The target was an ACT domain-containing protein from Alphaproteobacteria: MATSNTNTGEAGTPENDGAPPVACFSVLTEADPSAVPRVLEIFALRDLIPSQIHVTRSGGDNVRAPESELTIDVQVSGVGRDASEAIARKLRAIICVHSVLTSERQPHSSL

The starting binder was a nanobody: QVQLQESGGGLVQPGGSLRLSCAASGTDISLTIMGWYRQAPGKERELVASIGASGDTDYAESVEGRFTISRDNVKNTLYLQMNSLKPEDTAMYYCRDYRSRSWGQGTQVTVSS

Computed backbone of the complex, before any changes:
Amino acid sequence: MATSNTNTGEAGTPENDGAPPVACFSVLTEADPSAVPRVLEIFALRDLIPSQIHVTRSGGDNVRAPESELTIDVQVSGVGRDASEAIARKLRAIICVHSVLTSERQPHSSL
Amino acid sequence: QVQLQESGGGLVQPGGSLRLSCAASGTDISLTIMGWYRQAPGKERELVASIGASGDTDYAESVEGRFTISRDNVKNTLYLQMNSLKPEDTAMYYCRDYRSRSWGQGTQVTVSS
């Protein structure tokens, strides 16, 4: 029944379709050739297959922003809060990583 | 063809130590991610420790500080040193080569007083 309790009609209750939550990591790094592989190895070592990986390079491509950075966004399902904190801790220990932000979202399987 | 053979399991008292070995053939373990998994009766198989091609390691929180994964690239053998063993560590232990997705046959570790 598609009308009862997804993100539409269910007041204050999450988890209306049983899909696991998605852990999201936003990793800001120096634009170094090793950064992307090192960040992704943290997930591979935990036998995690991200559902999305998105890398954006910013700065350093014009005269007014000579230093450049990478934003590496990784989304992975089935990772609880304790595991997410452990992953973030490992990511922050990578020398070229400036910061790590974590969040959690509920997938919208009805979309 | 990749073959993985675990050994070194056994019966040990709480607080004791064991060293597991995983002899690999048909793959170069220095070029892939290798992992140790365990499965207790009635439970799902869980990752215990992993080591990447770079040498970086990761551990399940329940074993961190007590277990150490390592490898000998000359012998093409993966190891798991298990110290301060607890009854909760009782399980069948398996090694895995991530690239080939191969598993070994397992070695039993039993920790009981």
């Amino acid at each position: 029944m598609a009308t009862s309790n997804t993100n539409t009609g269910e007041a204050g209750t999450p988890e209306n379709d049983g899909a696991p939550p998605v852990a999201c990591f936003s990793v800001l790094t120096e634009a170094d050739p090793s950064a992307v592989p090192r960040v992704l190895e943290i997930f591979a070592l935990r036998d995690l297959i991200p559902s999305q990986i998105h890398v954006t390079r910013s700065g350093g491509d014009n005269v007014r922003a000579p230093e450049s950075e990478l934003t590496i966004d990784v989304q992975v399902s089935g990772v609880g809060r304790d595991a997410s904190e452990a992953i973030a801790r490992k990511l922050r220990a990578i020398i070229c990583v400036h910061s790590v932000l974590t969040s959690e979202r509920q997938p919208h399987s009805s979309l | 063809q990749v073959q993985l053979q675990e050994s070194g399991g056994g019966l040990v008292q709480p607080g004791g130590s064991l060293r597991l070995s995983c002899a690999a053939s048909g793959t170069d373990i220095s070029l892939t991610i290798m992992g140790w998994y365990r499965q207790a009766p009635g439970k799902e198989r869980e990752l215990v420790a992993s080591i990447g091609a770079s040498g970086d390691t990761d551990y399940a929180e329940s074993v961190e500080g007590r277990f150490t994964i390592s490898r000998d690239n000359v012998k093409n053998t993966l190891y798991l040193q298990m110290n301060s063993l607890k009854p909760e560590d009782t399980a069948m232990y398996y090694c895995r080569d991530y690239r080939s997705r191969s598993w070994g046959q397992g070695t039993q570790v039993t920790v009981s007083s």

The site was mostly helical. On the target, Pro37, Ile42, Ala44, Leu45 and a loop residue, Ile94, offered nonpolar surface among the positive Arg38, Arg46 and Lys90 and the negative Glu41 and Asp47. Residues are numbered sequentially along each chain, not by an antibody scheme. Nothing here was measured: every structure and outcome is a prediction. Each variant was made from the best design so far, called the parent sequence.

The first edit was Asp58Arg, in CDR2, where the aspartate formed salt bridges with target Arg46 and Lys90. The predicted interface was far worse than that of the parent sequence. No reliable pose emerged, probably because a positive side chain now faced the positive residues that had paired with the aspartate.

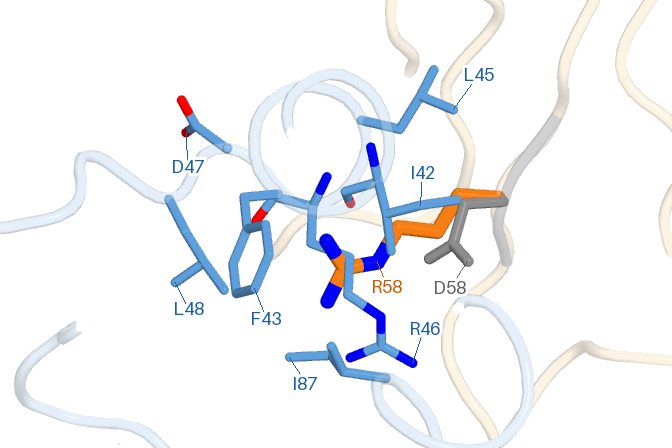
Asp58Arg, with the old side chain gray, the new one orange, and target residues including Leu45, Arg46 and Asp47 blue. Each close-up shows one of several predicted models, with close polar atoms joined by dashes; some don't hold up in repeat predictions, and the text doesn't count them.

Asp56Tyr replaced a CDR2 aspartate lying close to target Glu41, another acid. The predicted effect on affinity was beneficial, and the edit was carried forward. The tyrosine rested against target Arg38 and Glu41, plausibly exchanging repulsion for packing. Elsewhere, binder Glu61 and Glu64 gained salt bridges to target Arg89 and Lys90, and binder Tyr98 gained a hydrogen bond to the target's Leu45 backbone, while binder Thr57 lost its bond to Lys90.

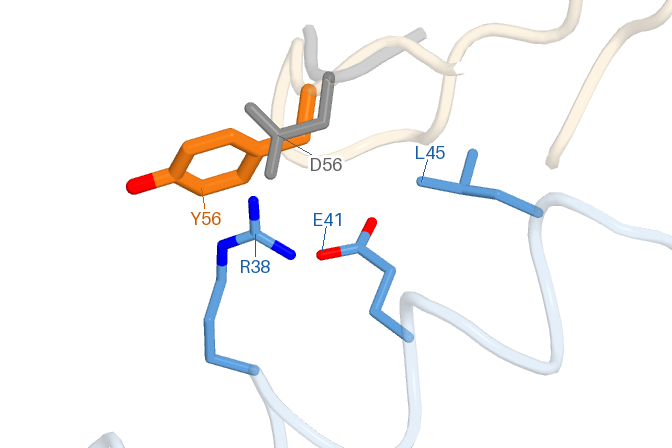
Asp56Tyr beside target Arg38, Glu41 and Leu45.

Asp58Ser came with Tyr59Phe. The aspartate paired with target Arg46 and Lys90, which the neighbouring tyrosine only grazed. Basically, the pair pushed predicted binding far downward. The binder could not be placed with confidence. Losing the salt bridges seemed the likelier cause, although the edits were not separated.

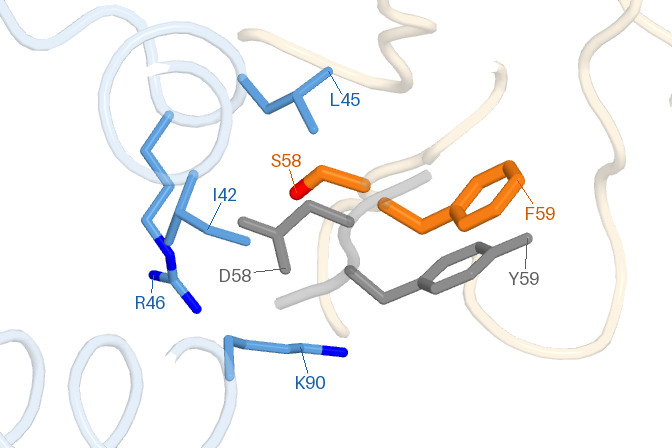
Asp58Ser and Tyr59Phe with target Leu45, Arg46 and Lys90.

Gly52Leu and Arg96His changed a CDR2 glycine that lightly touched target Glu41 and Leu45, and a CDR3 arginine that bridged to target Asp47. The modelled interface fell far below the parent's. Leu52 packed against the glycine's neighbours, but His96 hardly reached Asp47, which paired with binder Arg101 instead, and binder Tyr37, Ser54 and Asp58 lost contacts. Crowding, the missing arginine or both could have been responsible.

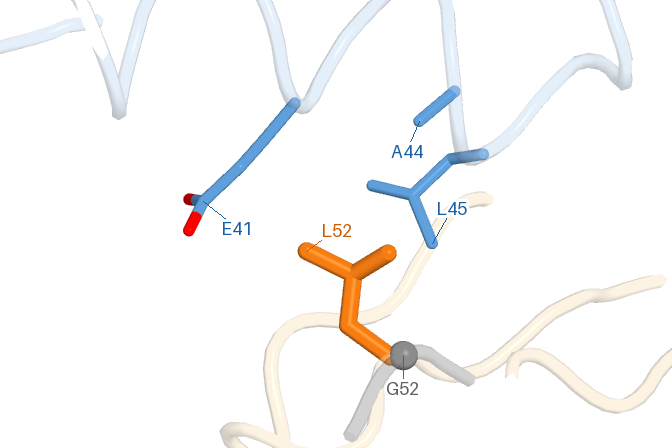
Gly52Leu beside target Glu41, Ala44 and Leu45.

Gly52Tyr altered the same glycine, while Tyr56Asp removed the ring lying against target Arg38 and Glu41. The expected effect on affinity was severely detrimental, with no dependable pose. The variant probably combined too much bulk near target Leu45 with renewed repulsion from Glu41.

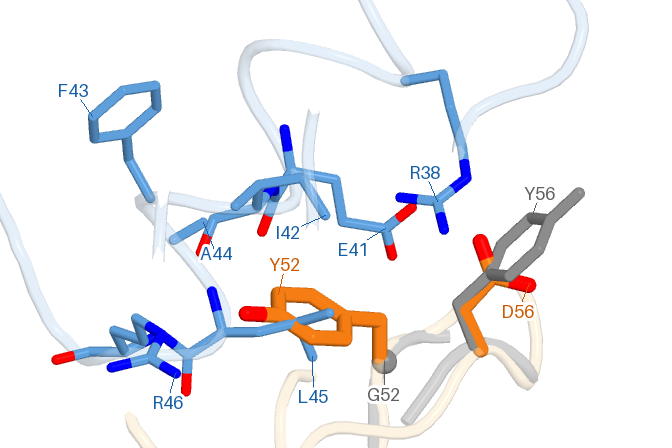
Gly52Tyr and Tyr56Asp with target Arg38, Glu41 and Leu45.

Tyr56Ser also removed that ring, and its companion Tyr98Leu replaced a CDR3 tyrosine that lay against target Asp47 and bonded to the Leu45 backbone. Together they pushed predicted binding downward. Ser56 hydrogen-bonded to target Glu41 and Leu98 still touched Asp47, but the backbone bond was gone, as were the salt bridges of binder Glu61 and Glu64. A new polar contact apparently could not make up for the two tyrosines.

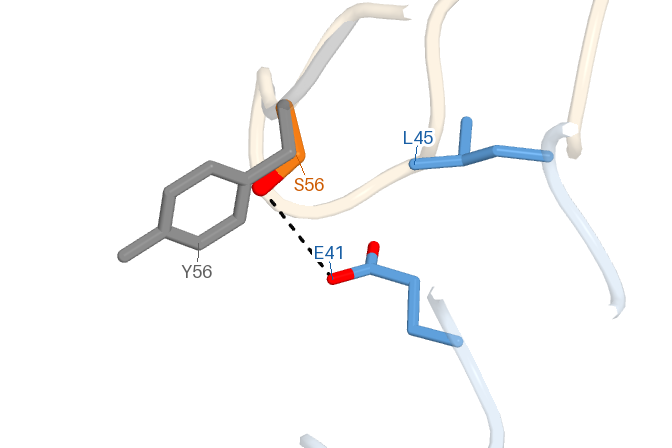
Tyr56Ser beside target Glu41 and Leu45.

Ala53Pro and Ser54Leu changed adjacent CDR2 residues. The alanine had no lasting contact, and the serine hydrogen-bonded to target Glu41. The predicted interface was better than the parent's, so both edits joined Tyr56 in the parent sequence. Leu54 covered target Pro37, Arg38 and Glu41, and the backbone of binder residues 54 to 56 now bonded to Glu41. Binder Tyr37 and Leu47 lost framework contacts, and Asp58 lost its salt bridge to target Lys90. Proline may have steadied the loop while leucine added nonpolar contact, but neither could be credited alone.

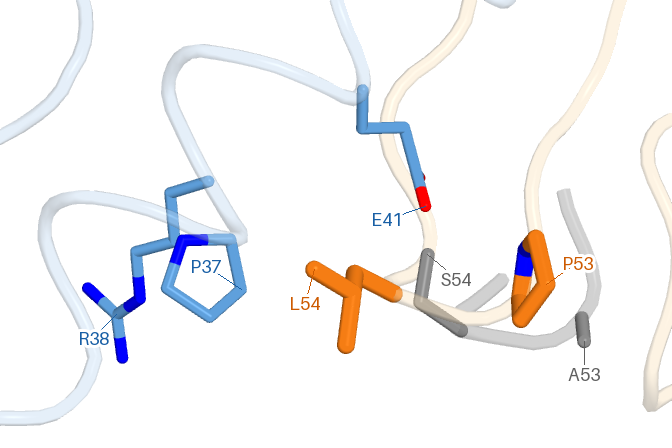
Ala53Pro and Ser54Leu with target Pro37, Arg38 and Glu41.

Asp28Ile and Ile29Val altered CDR1 residues that made no sustained contact with the target. Essentially no effect on affinity was predicted, and the parent was retained. The new side chains also stayed clear of the target, which presumably explained the indifference.

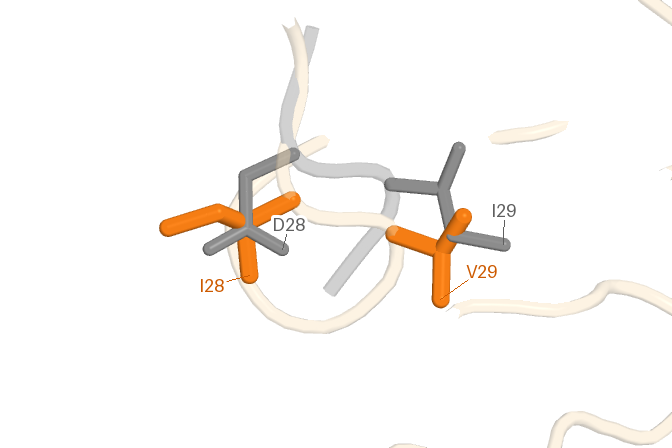
Asp28Ile and Ile29Val, with no target residue near enough to draw.

Gly52Phe changed only the glycine next to target Glu41 and Leu45. It drove predicted binding sharply downward and left no convincing pose. As a lone edit, it showed that a ring here was enough to spoil the modelled complex, probably because the loop lay too close to the target helix to make room.

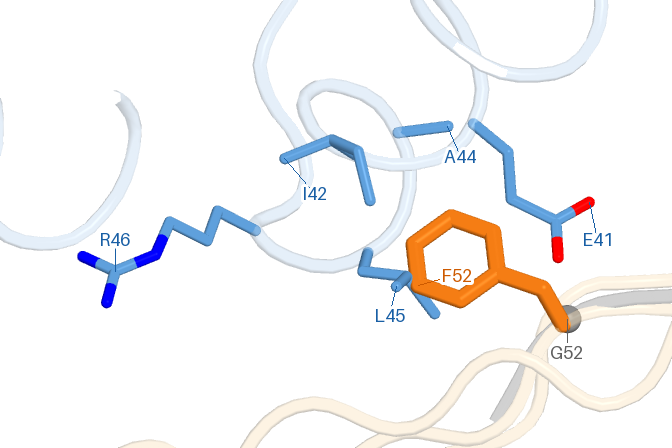
Gly52Phe beside target Glu41, Ala44 and Leu45.

Tyr56Phe removed the hydroxyl from a ring that by now contacted target Arg38, Glu41, Ile42 and Ile94. The computed interface was about equal to the parent's, and tyrosine stayed. Phenylalanine kept the same packing and the backbone bond to Glu41, suggesting that the ring did the work and the hydroxyl added little.

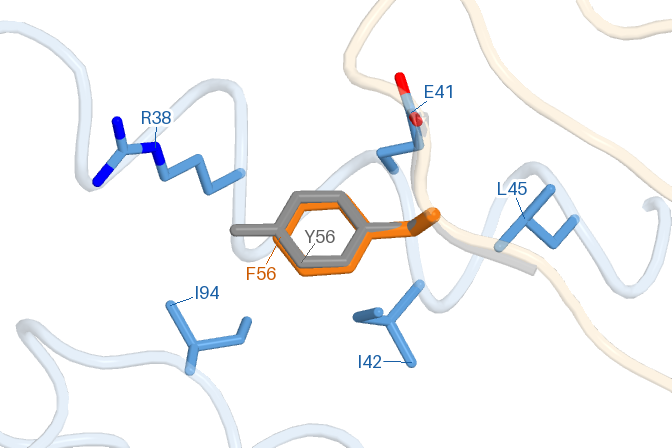
Tyr56Phe among target Arg38, Glu41, Ile42 and Ile94.

Ser50Met replaced a small CDR2 residue that nestled against target Leu45 and hydrogen-bonded to its backbone. The predicted effect on affinity was strongly detrimental, and no trustworthy pose was found. Methionine lacks the hydroxyl for that bond and was probably also too long for the space.

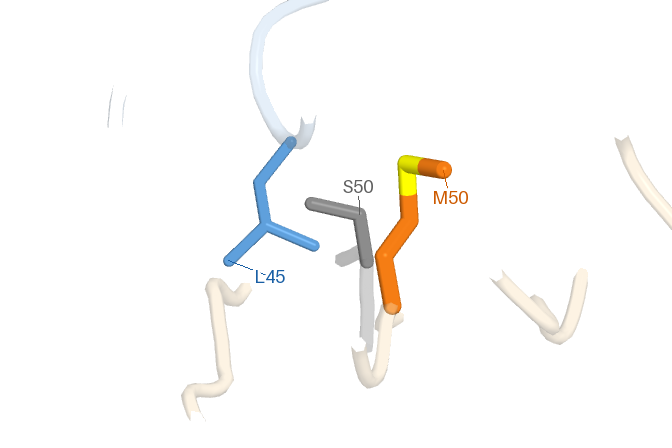
Ser50Met beside target Leu45.

Tyr56Ser and Tyr98His replaced the ring spanning target Arg38, Glu41, Ile42 and Ile94 and the tyrosine bonded to the target's Leu45 backbone. Basically, they lowered predicted binding. Ser56 held on to Glu41 alone, while His98 lay against target Asp47 without the backbone bond. Either loss could have contributed.

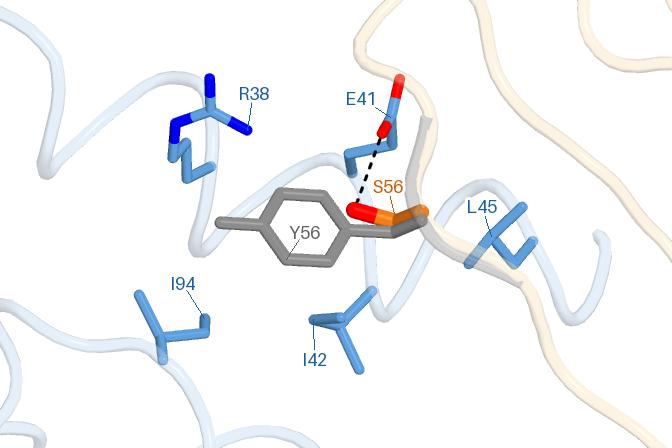
Tyr56Ser among target Arg38, Glu41, Ile42 and Ile94.

Gly52Tyr and Arg96Lys changed the glycine beside target Leu45 and the arginine paired with target Asp47. The predicted interface was far poorer than the parent's, with no settled pose. Lysine preserved the charge, so the resemblance to Gly52Phe made the tyrosine the stronger suspect, without clearing the lysine.

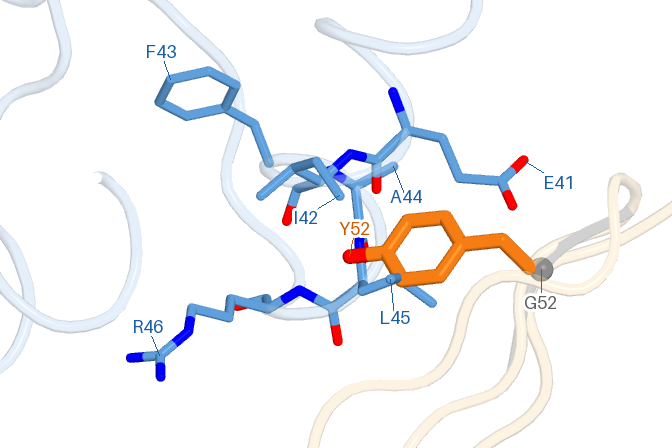
Gly52Tyr beside target Glu41, Ala44 and Leu45.

Ile51Met altered a CDR2 residue that only brushed target Leu45. No appreciable change in affinity was predicted, and the edit was not kept. Methionine made equally little contact, so this side chain appeared to matter much less than its immediate neighbours.

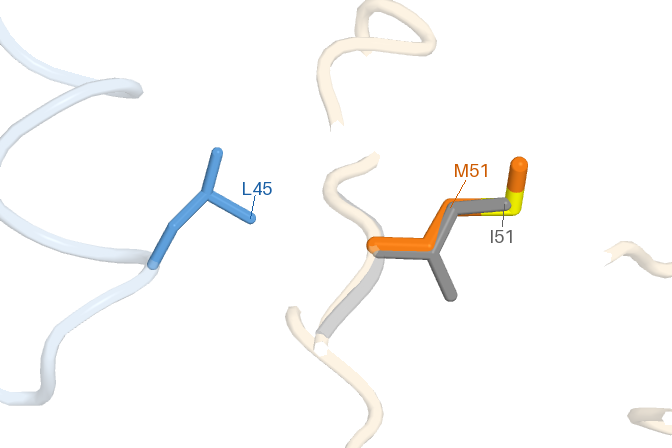
Ile51Met near target Leu45.

Leu54Ser and Tyr56Asp restored two starting residues, replacing side chains that together covered target Pro37, Arg38, Glu41, Ile42 and Ile94. This sent predicted binding far downward. Ser54 hydrogen-bonded to Glu41, but Asp56 brought a negative charge near it, and the packing and backbone bonds of this stretch disappeared. Regained contacts from binder Tyr37 and Leu47 evidently did not compensate.

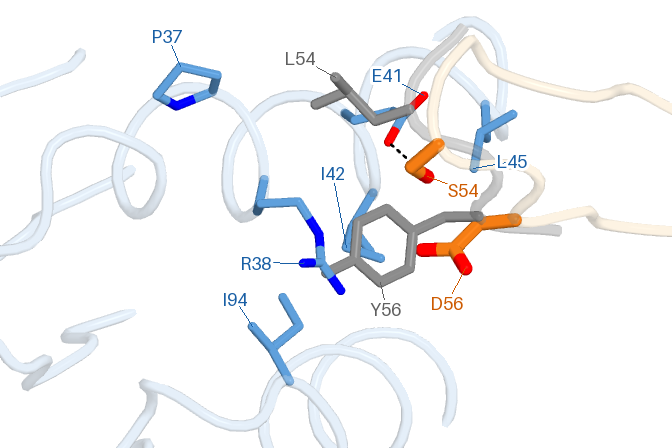
Leu54Ser and Tyr56Asp with target Pro37, Arg38, Glu41 and Ile94.

Pro53Tyr and Arg96Pro replaced a proline that skimmed target Glu41 and the arginine that bridged to target Asp47. The modelled interface was much worse than the parent's. Tyr53 still scarcely touched Glu41, Pro96 had no stable contact, and binder Ile33, Leu54 and Gly55 lost interactions. The missing salt bridge was a plausible cause, though removing one proline and adding another could also have reshaped the loops.

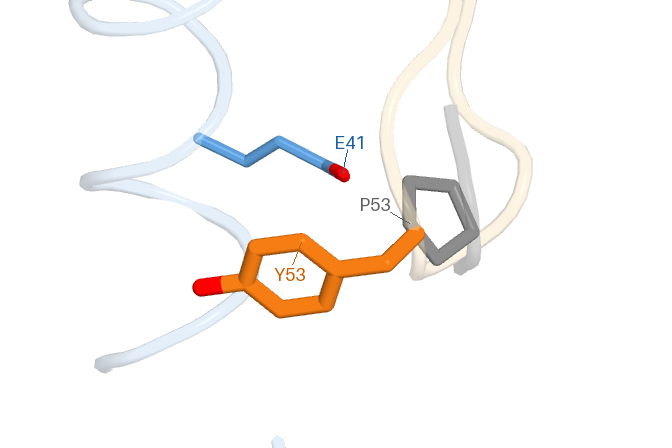
Pro53Tyr near target Glu41.

Tyr56Asp and Tyr98Phe removed the ring that reached target Ile42 and Ile94 and the hydroxyl of the tyrosine bonded to target Leu45. The expected effect on affinity was highly detrimental. Asp56 gained a salt bridge to target Arg38 but sat near the like charge of Glu41. Phe98 kept only its packing against target Asp47, and binder Leu54 lost its hold on Pro37 and Arg38 of the target. The new charge pair seemed a poor trade for those losses.

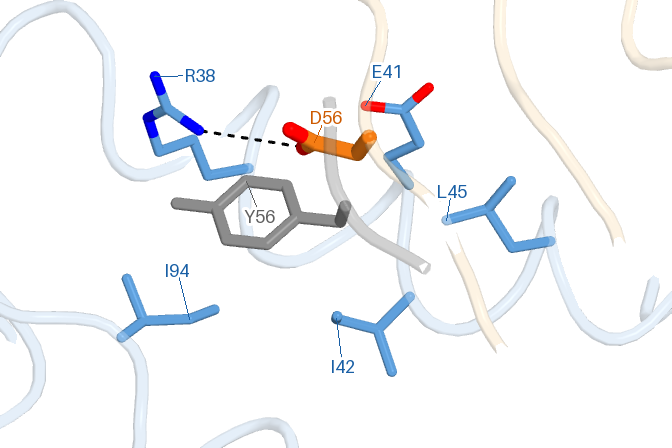
Tyr56Asp among target Arg38, Glu41, Ile42 and Ile94.

Ser50Lys and Asp58Met changed the serine bonded to target Leu45 and the aspartate paired with target Arg46. The two pushed predicted binding steeply downward. Lys50 kept the bond to the Leu45 backbone and reached target Asp47, but binder Arg96 lost its own bridge there. Met58 packed against Leu45 and Arg46 with no charge to offer. The lysine may merely have displaced an existing partner while the methionine gave up a useful one.

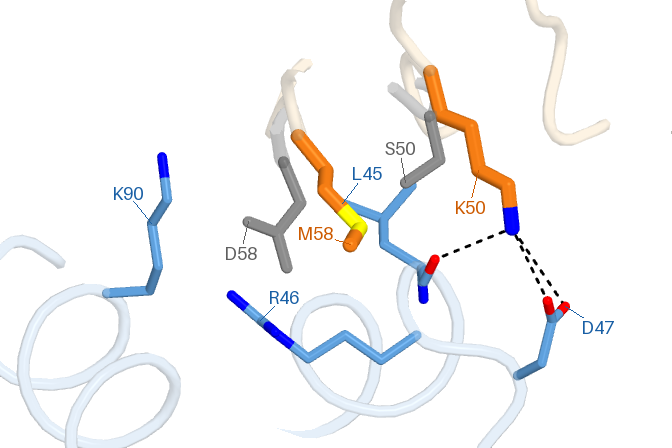
Ser50Lys and Asp58Met with target Leu45, Arg46, Asp47 and Lys90.

Ser50Asn put a somewhat larger polar residue in place of the serine at target Leu45. The predicted interface was worse than that of the parent sequence. Asparagine preserved both the hydrogen bond and the packing, yet binder Ile33 and Asp58 lost packing contacts and Arg96 lost its bridge to target Asp47. Even modest extra bulk may have shifted the binder on the helix.

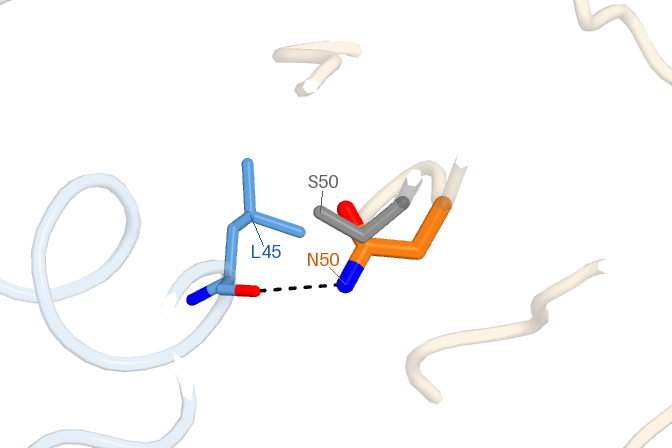
Ser50Asn beside target Leu45.

The best design carried Ala53Pro, Ser54Leu and Asp56Tyr, and its confidently modelled interface was predicted to be far better than the starting one: QVQLQESGGGLVQPGGSLRLSCAASGTDISLTIMGWYRQAPGKERELVASIGPLGYTDYAESVEGRFTISRDNVKNTLYLQMNSLKPEDTAMYYCRDYRSRSWGQGTQVTVSS

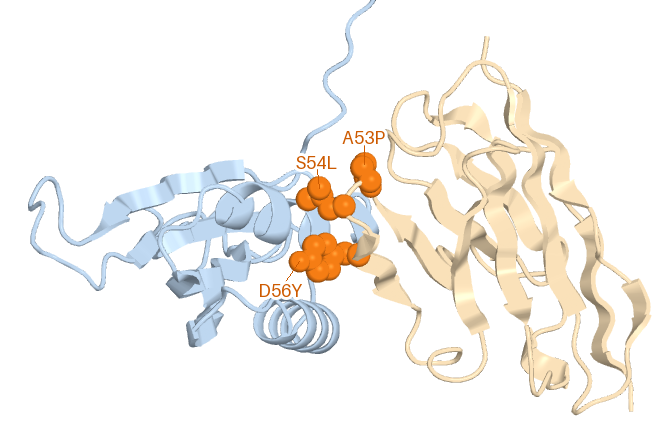
The final complex, with the target pale blue, the binder pale orange and the side chains that differ from the start as orange spheres.

The predictions favored a binder whose CDR2 fitted closely against the target helix around Glu41 and Leu45. They preferred an aromatic ring at binder position 56, either tyrosine or phenylalanine, and proline at 53 together with leucine at 54. That arrangement covered nonpolar surface and let the loop's backbone satisfy target Glu41. They also favored small residues at binder positions 50 and 52, serine and glycine respectively, and aspartate at 58 opposite target Arg46. Binder Arg96, paired with target Asp47, and Tyr98, bonded to the target's Leu45 backbone, looked worth keeping, although neither was edited alone. Binder Ile33 also packed against the helix but was never varied, while the substitutions at 28, 29 and 51 made little difference.

The predictions argued against bulk at binder position 50 or 52, an acid at 56, and giving up the negative charge at 58. Throughout, they favored preserving the fit of the whole interface over gaining an isolated hydrogen bond or salt bridge.